# Side-chain swaps in a nanobody against prephenate dehydratase

The target, the prephenate dehydratase domain from Mycobacterium sp.: RIAYLGPQGTFTESALLQMISGAMVPGGDADDTAVTPVPTDSTPAGLEAVRSGAADYACVPIENSIEGSVLPTLDSLAVGAPLQIFAELTLAVSFSIVVRPDHDGDVGTVAAFPVAAAQVRRWLAEHLPAAQLVPAHSNAAAAADVAGGRADAGISTALAAERYGLRSLAAGVVDEPNARTRFVLVGR

The starting nanobody: EVQLVESGGGLVQPGRSLTLSCAASGFSISRYVMGWYRQAPGKQRELVAAIDGDFTMYADSVKGRFTISRDNAKNSIYLQMNSLRPEDTALYYCAAEYDVDGDAYWGQGTQVTVSS

Computed backbone of the complex, before any changes:
């Protein structure tokens, strides 16, 4: 069982899935029979799940290129029972601008979580200058809002777009092309 | 140690104004998307406003009435709340979003109550 920051459709889940597909998760059999991703509400909750034995590993962000070290991860690793890093993976951070597959016409509203909207602000100004931002509770929730008809478009992840059956109006969108986050797989 | 401390809440009459403050310590707010969120009893916590450099974002329910601002020298953000309504009654939280997936540091909150 591997804990990660949820909900499903996040960059953290994408990193975990890539670690799984790359055979980076220790302790599986040769073809890895049972890796079960478990979403958690926060990075500290994921690390506590490992310490308590509720999860075998946690996939958490440890560094990103914009803000540097992820202090809650470092703080959580520094206190409590010792944990080890078993793997790492760096993802380029970019967003998908998603719409329902049958969407036709203009985009009047864009659902977005504040971090996502901030990181694509120039793209929005250039390509969707008349659209209004509508807050979403997460990157994954922005996709759910589009699927549910609460917004015309959303700023989300490719994983969330696939999960909700959405079409990408644009992929790989980010104002800072070198944006990256480093994730680590942590265990006992 | 990272801390976010909100202040400025209170009881006010409809139509009046309040200014909320959030002082940060242990990190520089200039490196984060900072936000004000609120939670009324029995409701889900919702974004009120967010700020990152010149970028701002507001909930539709507060556009034109509330203004978020920041002062990097004081390592603080503010929320100017004008034309307050009973629906604005909530516990208001300051947040520093440290993760691309939206995990954040949170303050303890300051209560705003708008009533006659």
């Amino acid at each position: 069982r591997i804990a990660y920051l949820g909900p499903q459709g996040t960059f953290t889940e994408s990193a975990l899935l890539q670690m799984i597909s790359g055979a980076m998760v220790p302790g599986g059999d040769a073809d890895d029979t049972a890796v079960t991703p478990v979403p958690t509400d926060s990075t500290p909750a994921g690390l506590e799940a490992v310490r308590s034995g509720a999860a075998d590993y946690a996939c958490v962000p440890i560094e990103n290129s914009i803000e540097g070290s992820v202090l809650p991860t470092l703080d959580s690793l520094a206190v409590g029972a010792p944990l080890q890093i078993f793997a790492e993976l760096t993802l380029a951070v970019s967003f998908s601008i998603v719409v329902r597959p049958d969407h036709d016409g203009d985009v009047g509203t864009v659902a977005a979580f504040p971090v996502a909207a901030a990181q694509v602000r120039r793209w929005l100004a250039e390509h969707l200058p008349a659209a209004q931002l509508v807050p979403a509770h997460s990157n994954a929730a922005a996709a759910a809002d589009v699927a549910g008809g609460r917004a015309d478009a959303g700023i989300s992840t490719a994983l969330a777009a696939e999960r909700y059956g959405l079409r990408s109006l644009a992929a790989g969108v980010v104002d800072e092309p070198n944006a990256r986050t480093r994730f680590v797989l942590v265990g006992r | 140690e990272v801390q976010l401390v909100e202040s400025g809440g209170g009881l006010v009459q409809p139509g009046r104004s309040l200014t909320l403050s959030c002082a940060a310590s242990g990190f520089s707010i200039s490196r984060y998307v900072m936000g004000w969120y609120r939670q009324a009893p029995g409701k889900q916590r919702e974004l009120v406003a967010a700020i990152d450099g010149d970028f701002t974002m507001y909930a539709d329910s507060v556009k034109g009435r509330f203004t978020i601002s920041r002062d990097n020298a004081k390592n603080s953000i503010y929320l100017q709340m004008n034309s307050l309504r009973p629906e604005d009654t909530a516990l208001y939280y300051c947040a520093a979003e440290y993760d691309v997936d939206g995990d954040a540091y949170w303050g303890q909150g300051t209560q705003v109550t708008v009533s006659s």

Residues are numbered sequentially along each chain, not by an antibody scheme. The binder's CDR3 loop reaches target F11, T12, T43, V70 and P72. CDR1 meets target E67 and V115, while CDR2 covers the target's P114 to R121 helix.

All structures and changes in binding here are computed, not measured.

## Design 1: Y98F

Problem. Binder Y98, in CDR3, rests against target V70 and P72. Would Y98F disrupt binding?

Solution. No, it enhances predicted binding and is kept. F98 retains both contacts, adds target L71 and makes a backbone hydrogen bond to target N64. This nonpolar patch probably prefers a ring without a hydroxyl.

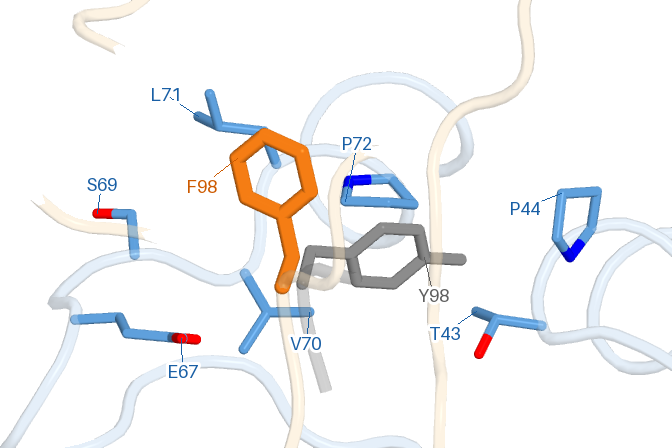
Y98F beside target V70, L71 and P72, with the old side chain gray, the new one orange and target residues blue. Only one of the repeated predictions is pictured each time, with dashes for its possible hydrogen bonds; the description keeps to bonds found in a majority of the models.

## Design 2: Y32N+D52Y+D99T

Problem. Binder Y32 (CDR1) hydrogen-bonds to target E67's backbone, D52 (CDR2) forms a salt bridge with target R121, and D99 (CDR3) touches target P61. Is the binder worse after these swaps?

Solution. No, it is predicted to bind better, and all three carry forward. N32 only grazes target E67, Y52 lies against target A118 and R121, and T99 adds target V70. Removing a charge beside nonpolar residues may help at 99, though this design cannot separate the swaps.

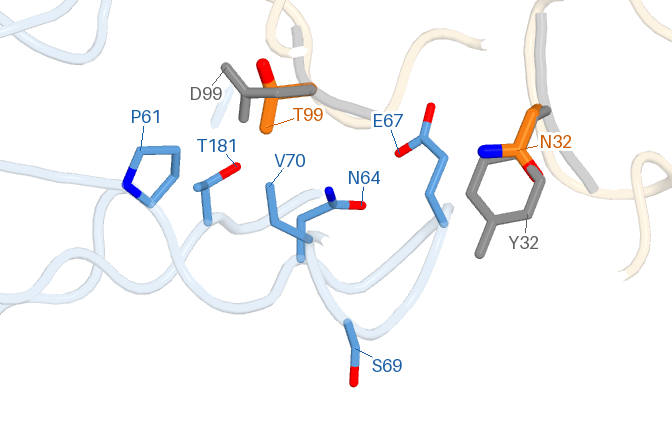
D99T and Y32N near target P61, E67 and V70.

## Design 3: F98Y+V100F+D103Q

Problem. In CDR3, F98 covers target V70 to P72, V100 nestles among target F11, V93, F95 and V115, and D103 hydrogen-bonds to target T43. Does this variant bind less or more avidly than the running best?

Solution. Less avidly, by prediction, so it is dropped. Y98 keeps the same partners, and Q103 adds target P72 and T73. F100 trades target F95 and V115 for N64, I66 and Q119, so its ring may be too large for valine's niche.

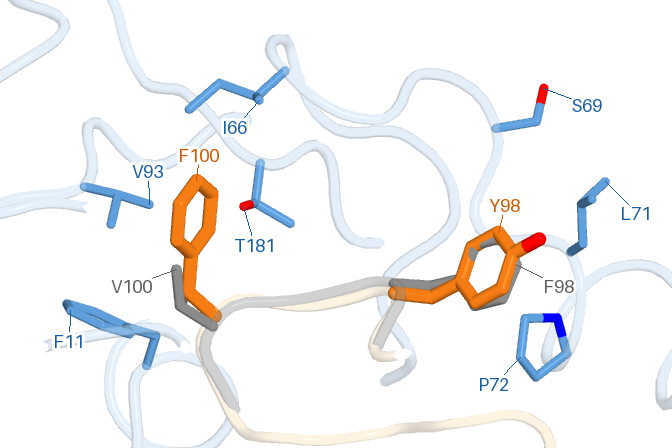
V100F and F98Y among target F11, I66, P72 and V93.

## Design 4: A104V

Problem. Binder A104, in CDR3, only brushes target P72. Does A104V bring about stronger binding?

Solution. No; modelled binding matches the running best, and alanine stays. Valine also just skims target P72, so its extra carbons apparently find little to cover.

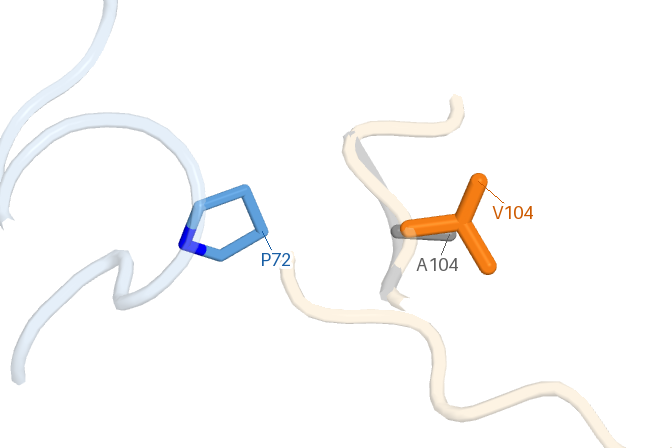
A104V beside target P72.

## Design 5: S28T+E97F

Problem. Binder S28 (CDR1) has no lasting target contact, while E97 (CDR3) leans on target F113 and V115. Would these swaps make the binder better?

Solution. Probably, yes: predicted binding improves slightly, and both are kept. T28 still lacks a steady partner, and F97 meets the same two target residues. An aromatic ring plausibly suits that hydrophobic pair better than a carboxylate does.

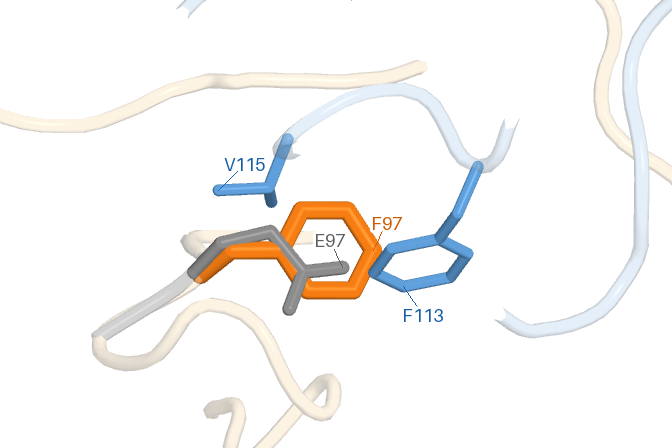
E97F beside target F113 and V115.

## Design 6: F55L+Y105N

Problem. Binder F55 (CDR2) sits against target A117, A118, R121 and L133. Y105 (CDR3) touches target L71 and P72 and hydrogen-bonds to target D75. Would these swaps disrupt binding?

Solution. Yes, predicted binding is severely disrupted, and neither is kept. L55 loses target R121 and L133, and N105 hardly reaches its former partners. Removing two rings probably leaves nonpolar surface uncovered, though each swap's share is unknown.

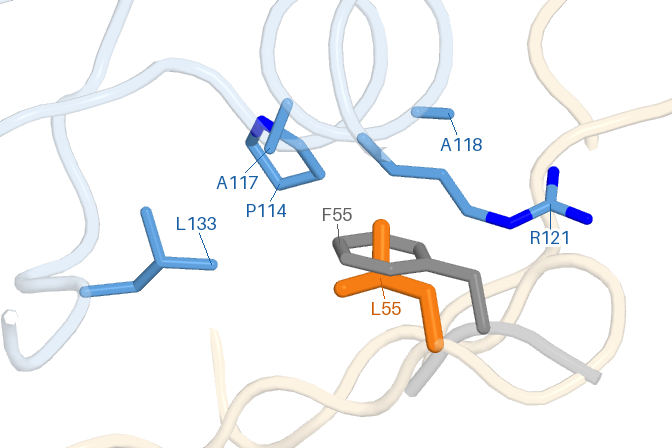
F55L near target A117, A118, R121 and L133.

## Design 7: D103N+Y105V

Problem. Binder D103 hydrogen-bonds to target T43, and Y105 spans target L71, P72 and D75. Is the binder worse after these swaps?

Solution. No, it is expected to bind about the same, and the running best stands. N103 keeps its bond and adds target P61 and V70, while V105 touches only target P72. This hints that F55L drives the loss in design 6, unless N103 compensates here or asparagine is particularly poor at 105.

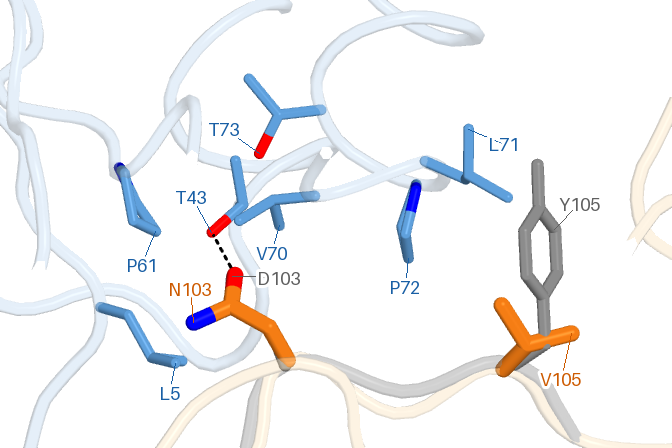
D103N and Y105V near target T43, P61, V70 and P72.

## Design 8: V33M

Problem. Binder V33, in CDR1, contacts target P114 and V115. Does the V33M variant bind less or more avidly?

Solution. Slightly less avidly in the prediction, so valine stays. M33 has the same partners, but binder Y52 loses target R121. The longer side chain may nudge its neighbours.

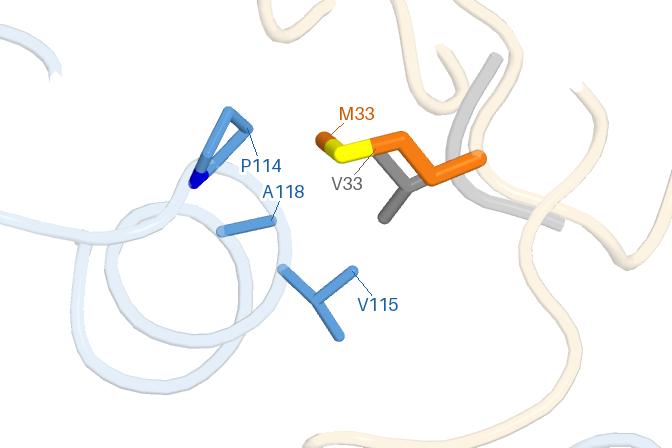
V33M beside target P114, V115 and A118.

## Design 9: Y52S

Problem. Binder Y52 lies against target A118 and R121. Does Y52S bring about stronger binding?

Solution. No; computed binding is level, and tyrosine stays. S52 gives up that packing but makes a backbone hydrogen bond to target R121, which also gains a salt bridge with binder D54. These polar contacts may offset the missing ring.

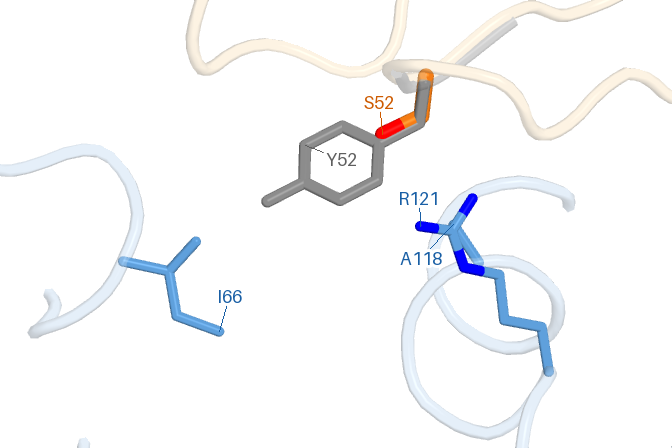
Y52S near target I66, A118 and R121.

## Design 10: N32Y+G53D+T99S

Problem. Binder N32 grazes target E67, G53 (CDR2) has no steady partner, and T99 touches target P61 and V70. Would these swaps make the binder better?

Solution. Probably not; predicted binding looks unchanged, and none is kept. Y32 hydrogen-bonds to target E67's backbone and D53 forms a salt bridge with target R121, while S99 makes only glancing contacts. Gains and losses may cancel, or each may be small.

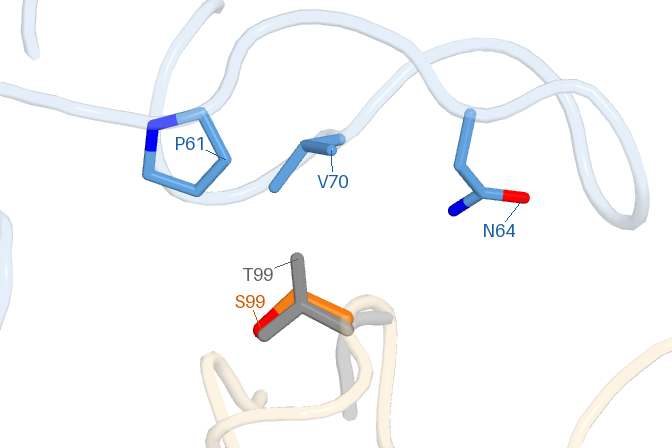
T99S near target P61, N64 and V70.

## Design 11: T99I

Problem. Binder T99 rests on target P61 and V70. Would T99I disrupt binding?

Solution. Yes, modelled binding weakens, so threonine stays. I99 touches the same pair, but binder F98 loses target V70. The contacts explain little; isoleucine may be too bulky, or the hydroxyl may matter.

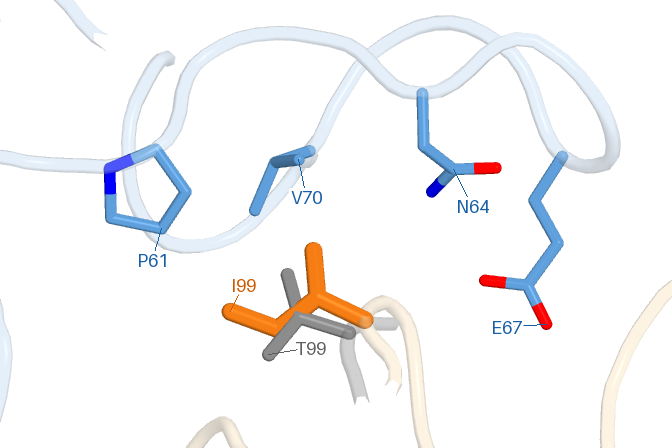
T99I among target P61, N64, E67 and V70.

## Design 12: T28S+N32Y+Y52D

Problem. Binder T28 has no steady partner, N32 skims target E67, and Y52 contacts target A118 and R121. Is the binder worse with these starting residues restored?

Solution. No, it is predicted to bind about the same, and the running best stands. S28 stays free, Y32 leans on target E67, and D52 regains its salt bridge with target R121. This points to D99T and E97F as the useful swaps in designs 2 and 5.

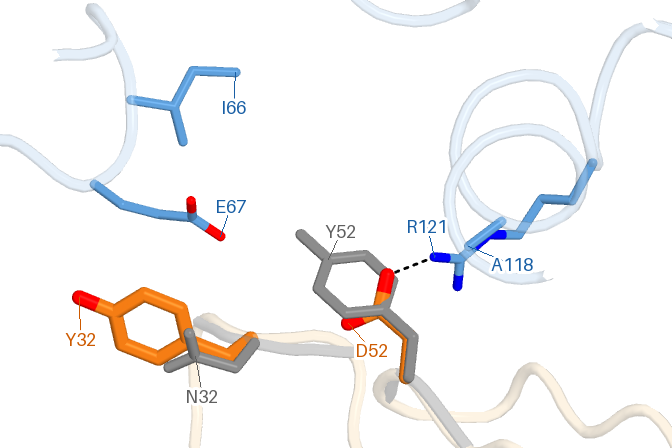
Y52D and N32Y near target E67, A118 and R121.

## Design 13: F98L+D101H

Problem. Binder F98 covers target V70 to P72. Binder D101 hydrogen-bonds to the backbone of target F11 and T12, and to T12's side chain. Does this variant bind less or more avidly?

Solution. Far less avidly, by prediction, and it is discarded. L98 retains only target P72. H101 touches target F11, P61, T181 and F183 but loses those hydrogen bonds. Histidine probably cannot replace a carboxylate that accepts several bonds at once, though both swaps may contribute.

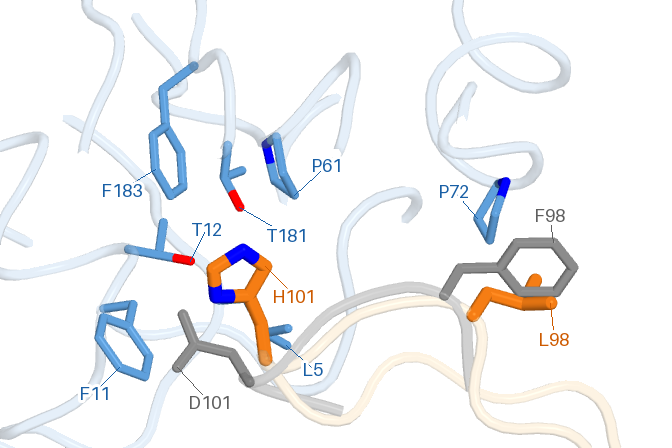
D101H and F98L among target F11, T12, P72 and F183.

## Design 14: F97E+F98L+V100F

Problem. Binder F97 contacts target F113 and V115, F98 covers target V70 to P72, and V100 sits among target F11, V93, F95 and V115. Do these swaps bring about stronger binding?

Solution. No, predicted binding weakens greatly, and none is kept. E97 loses target F113, L98 loses target V70 and L71, and F100 shifts partners as in design 3. Poorer hydrophobic fit across CDR3 is the likely cause.

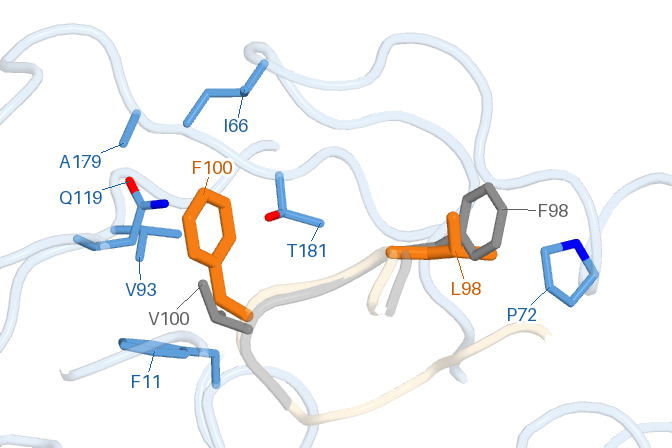
V100F and F98L near target F11, I66, P72 and V93.

## Design 15: F98S

Problem. Binder F98 lies across target V70, L71 and P72, with a backbone hydrogen bond to target N64. Would F98S make the binder better?

Solution. Probably not; predicted binding looks worse, so phenylalanine stays. S98 keeps the backbone bond but otherwise touches only target L71, suggesting that the ring's packing matters.

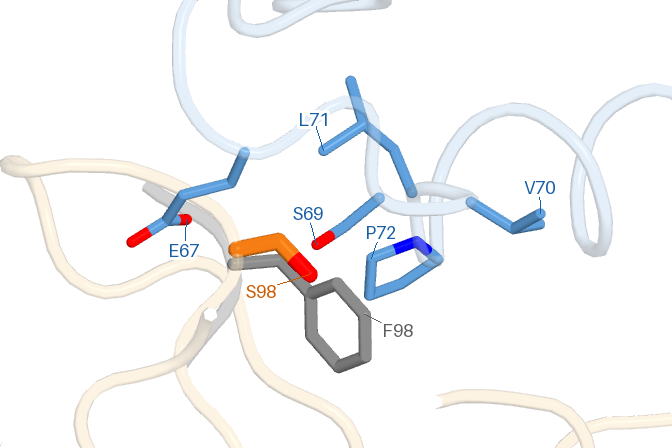
F98S beside target V70, L71 and P72.

## The resulting binder

Design 5 is the overall best. It carries S28T+Y32N+D52Y+E97F+Y98F+D99T and is predicted to bind far better than the start, with a confidently modelled interface.

Its sequence: EVQLVESGGGLVQPGRSLTLSCAASGFTISRNVMGWYRQAPGKQRELVAAIYGDFTMYADSVKGRFTISRDNAKNSIYLQMNSLRPEDTALYYCAAFFTVDGDAYWGQGTQVTVSS

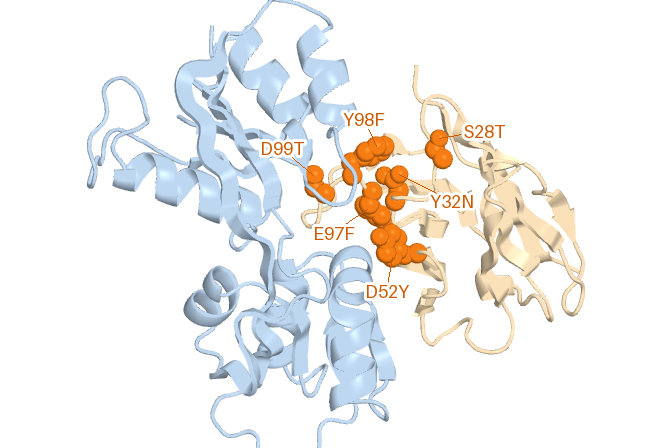
The whole final complex, with the target pale blue, the binder pale orange and side chains that differ from the start as orange spheres.

## What this target wants

The predictions favor a closely fitted CDR3. Binder position 98 does best with phenylalanine against target V70 to P72, and 97 seems to gain slightly from phenylalanine against target F113 and V115. They also favor a small, uncharged residue such as threonine at binder 99. On evidence from combined swaps only, they favor keeping binder V100 in its hydrophobic niche, D101 bonded to target F11 and T12, and F55 against the target helix.

Binder positions 28, 32, 52 and 104 tolerate the alternatives tried, and salt bridges to target R121 bring no evident gain. The predictions disfavor extra bulk at binder 33 and 99, loss of the ring at 98, and combinations that enlarge 100, replace the aspartate at 101 or remove the rings at both 55 and 105.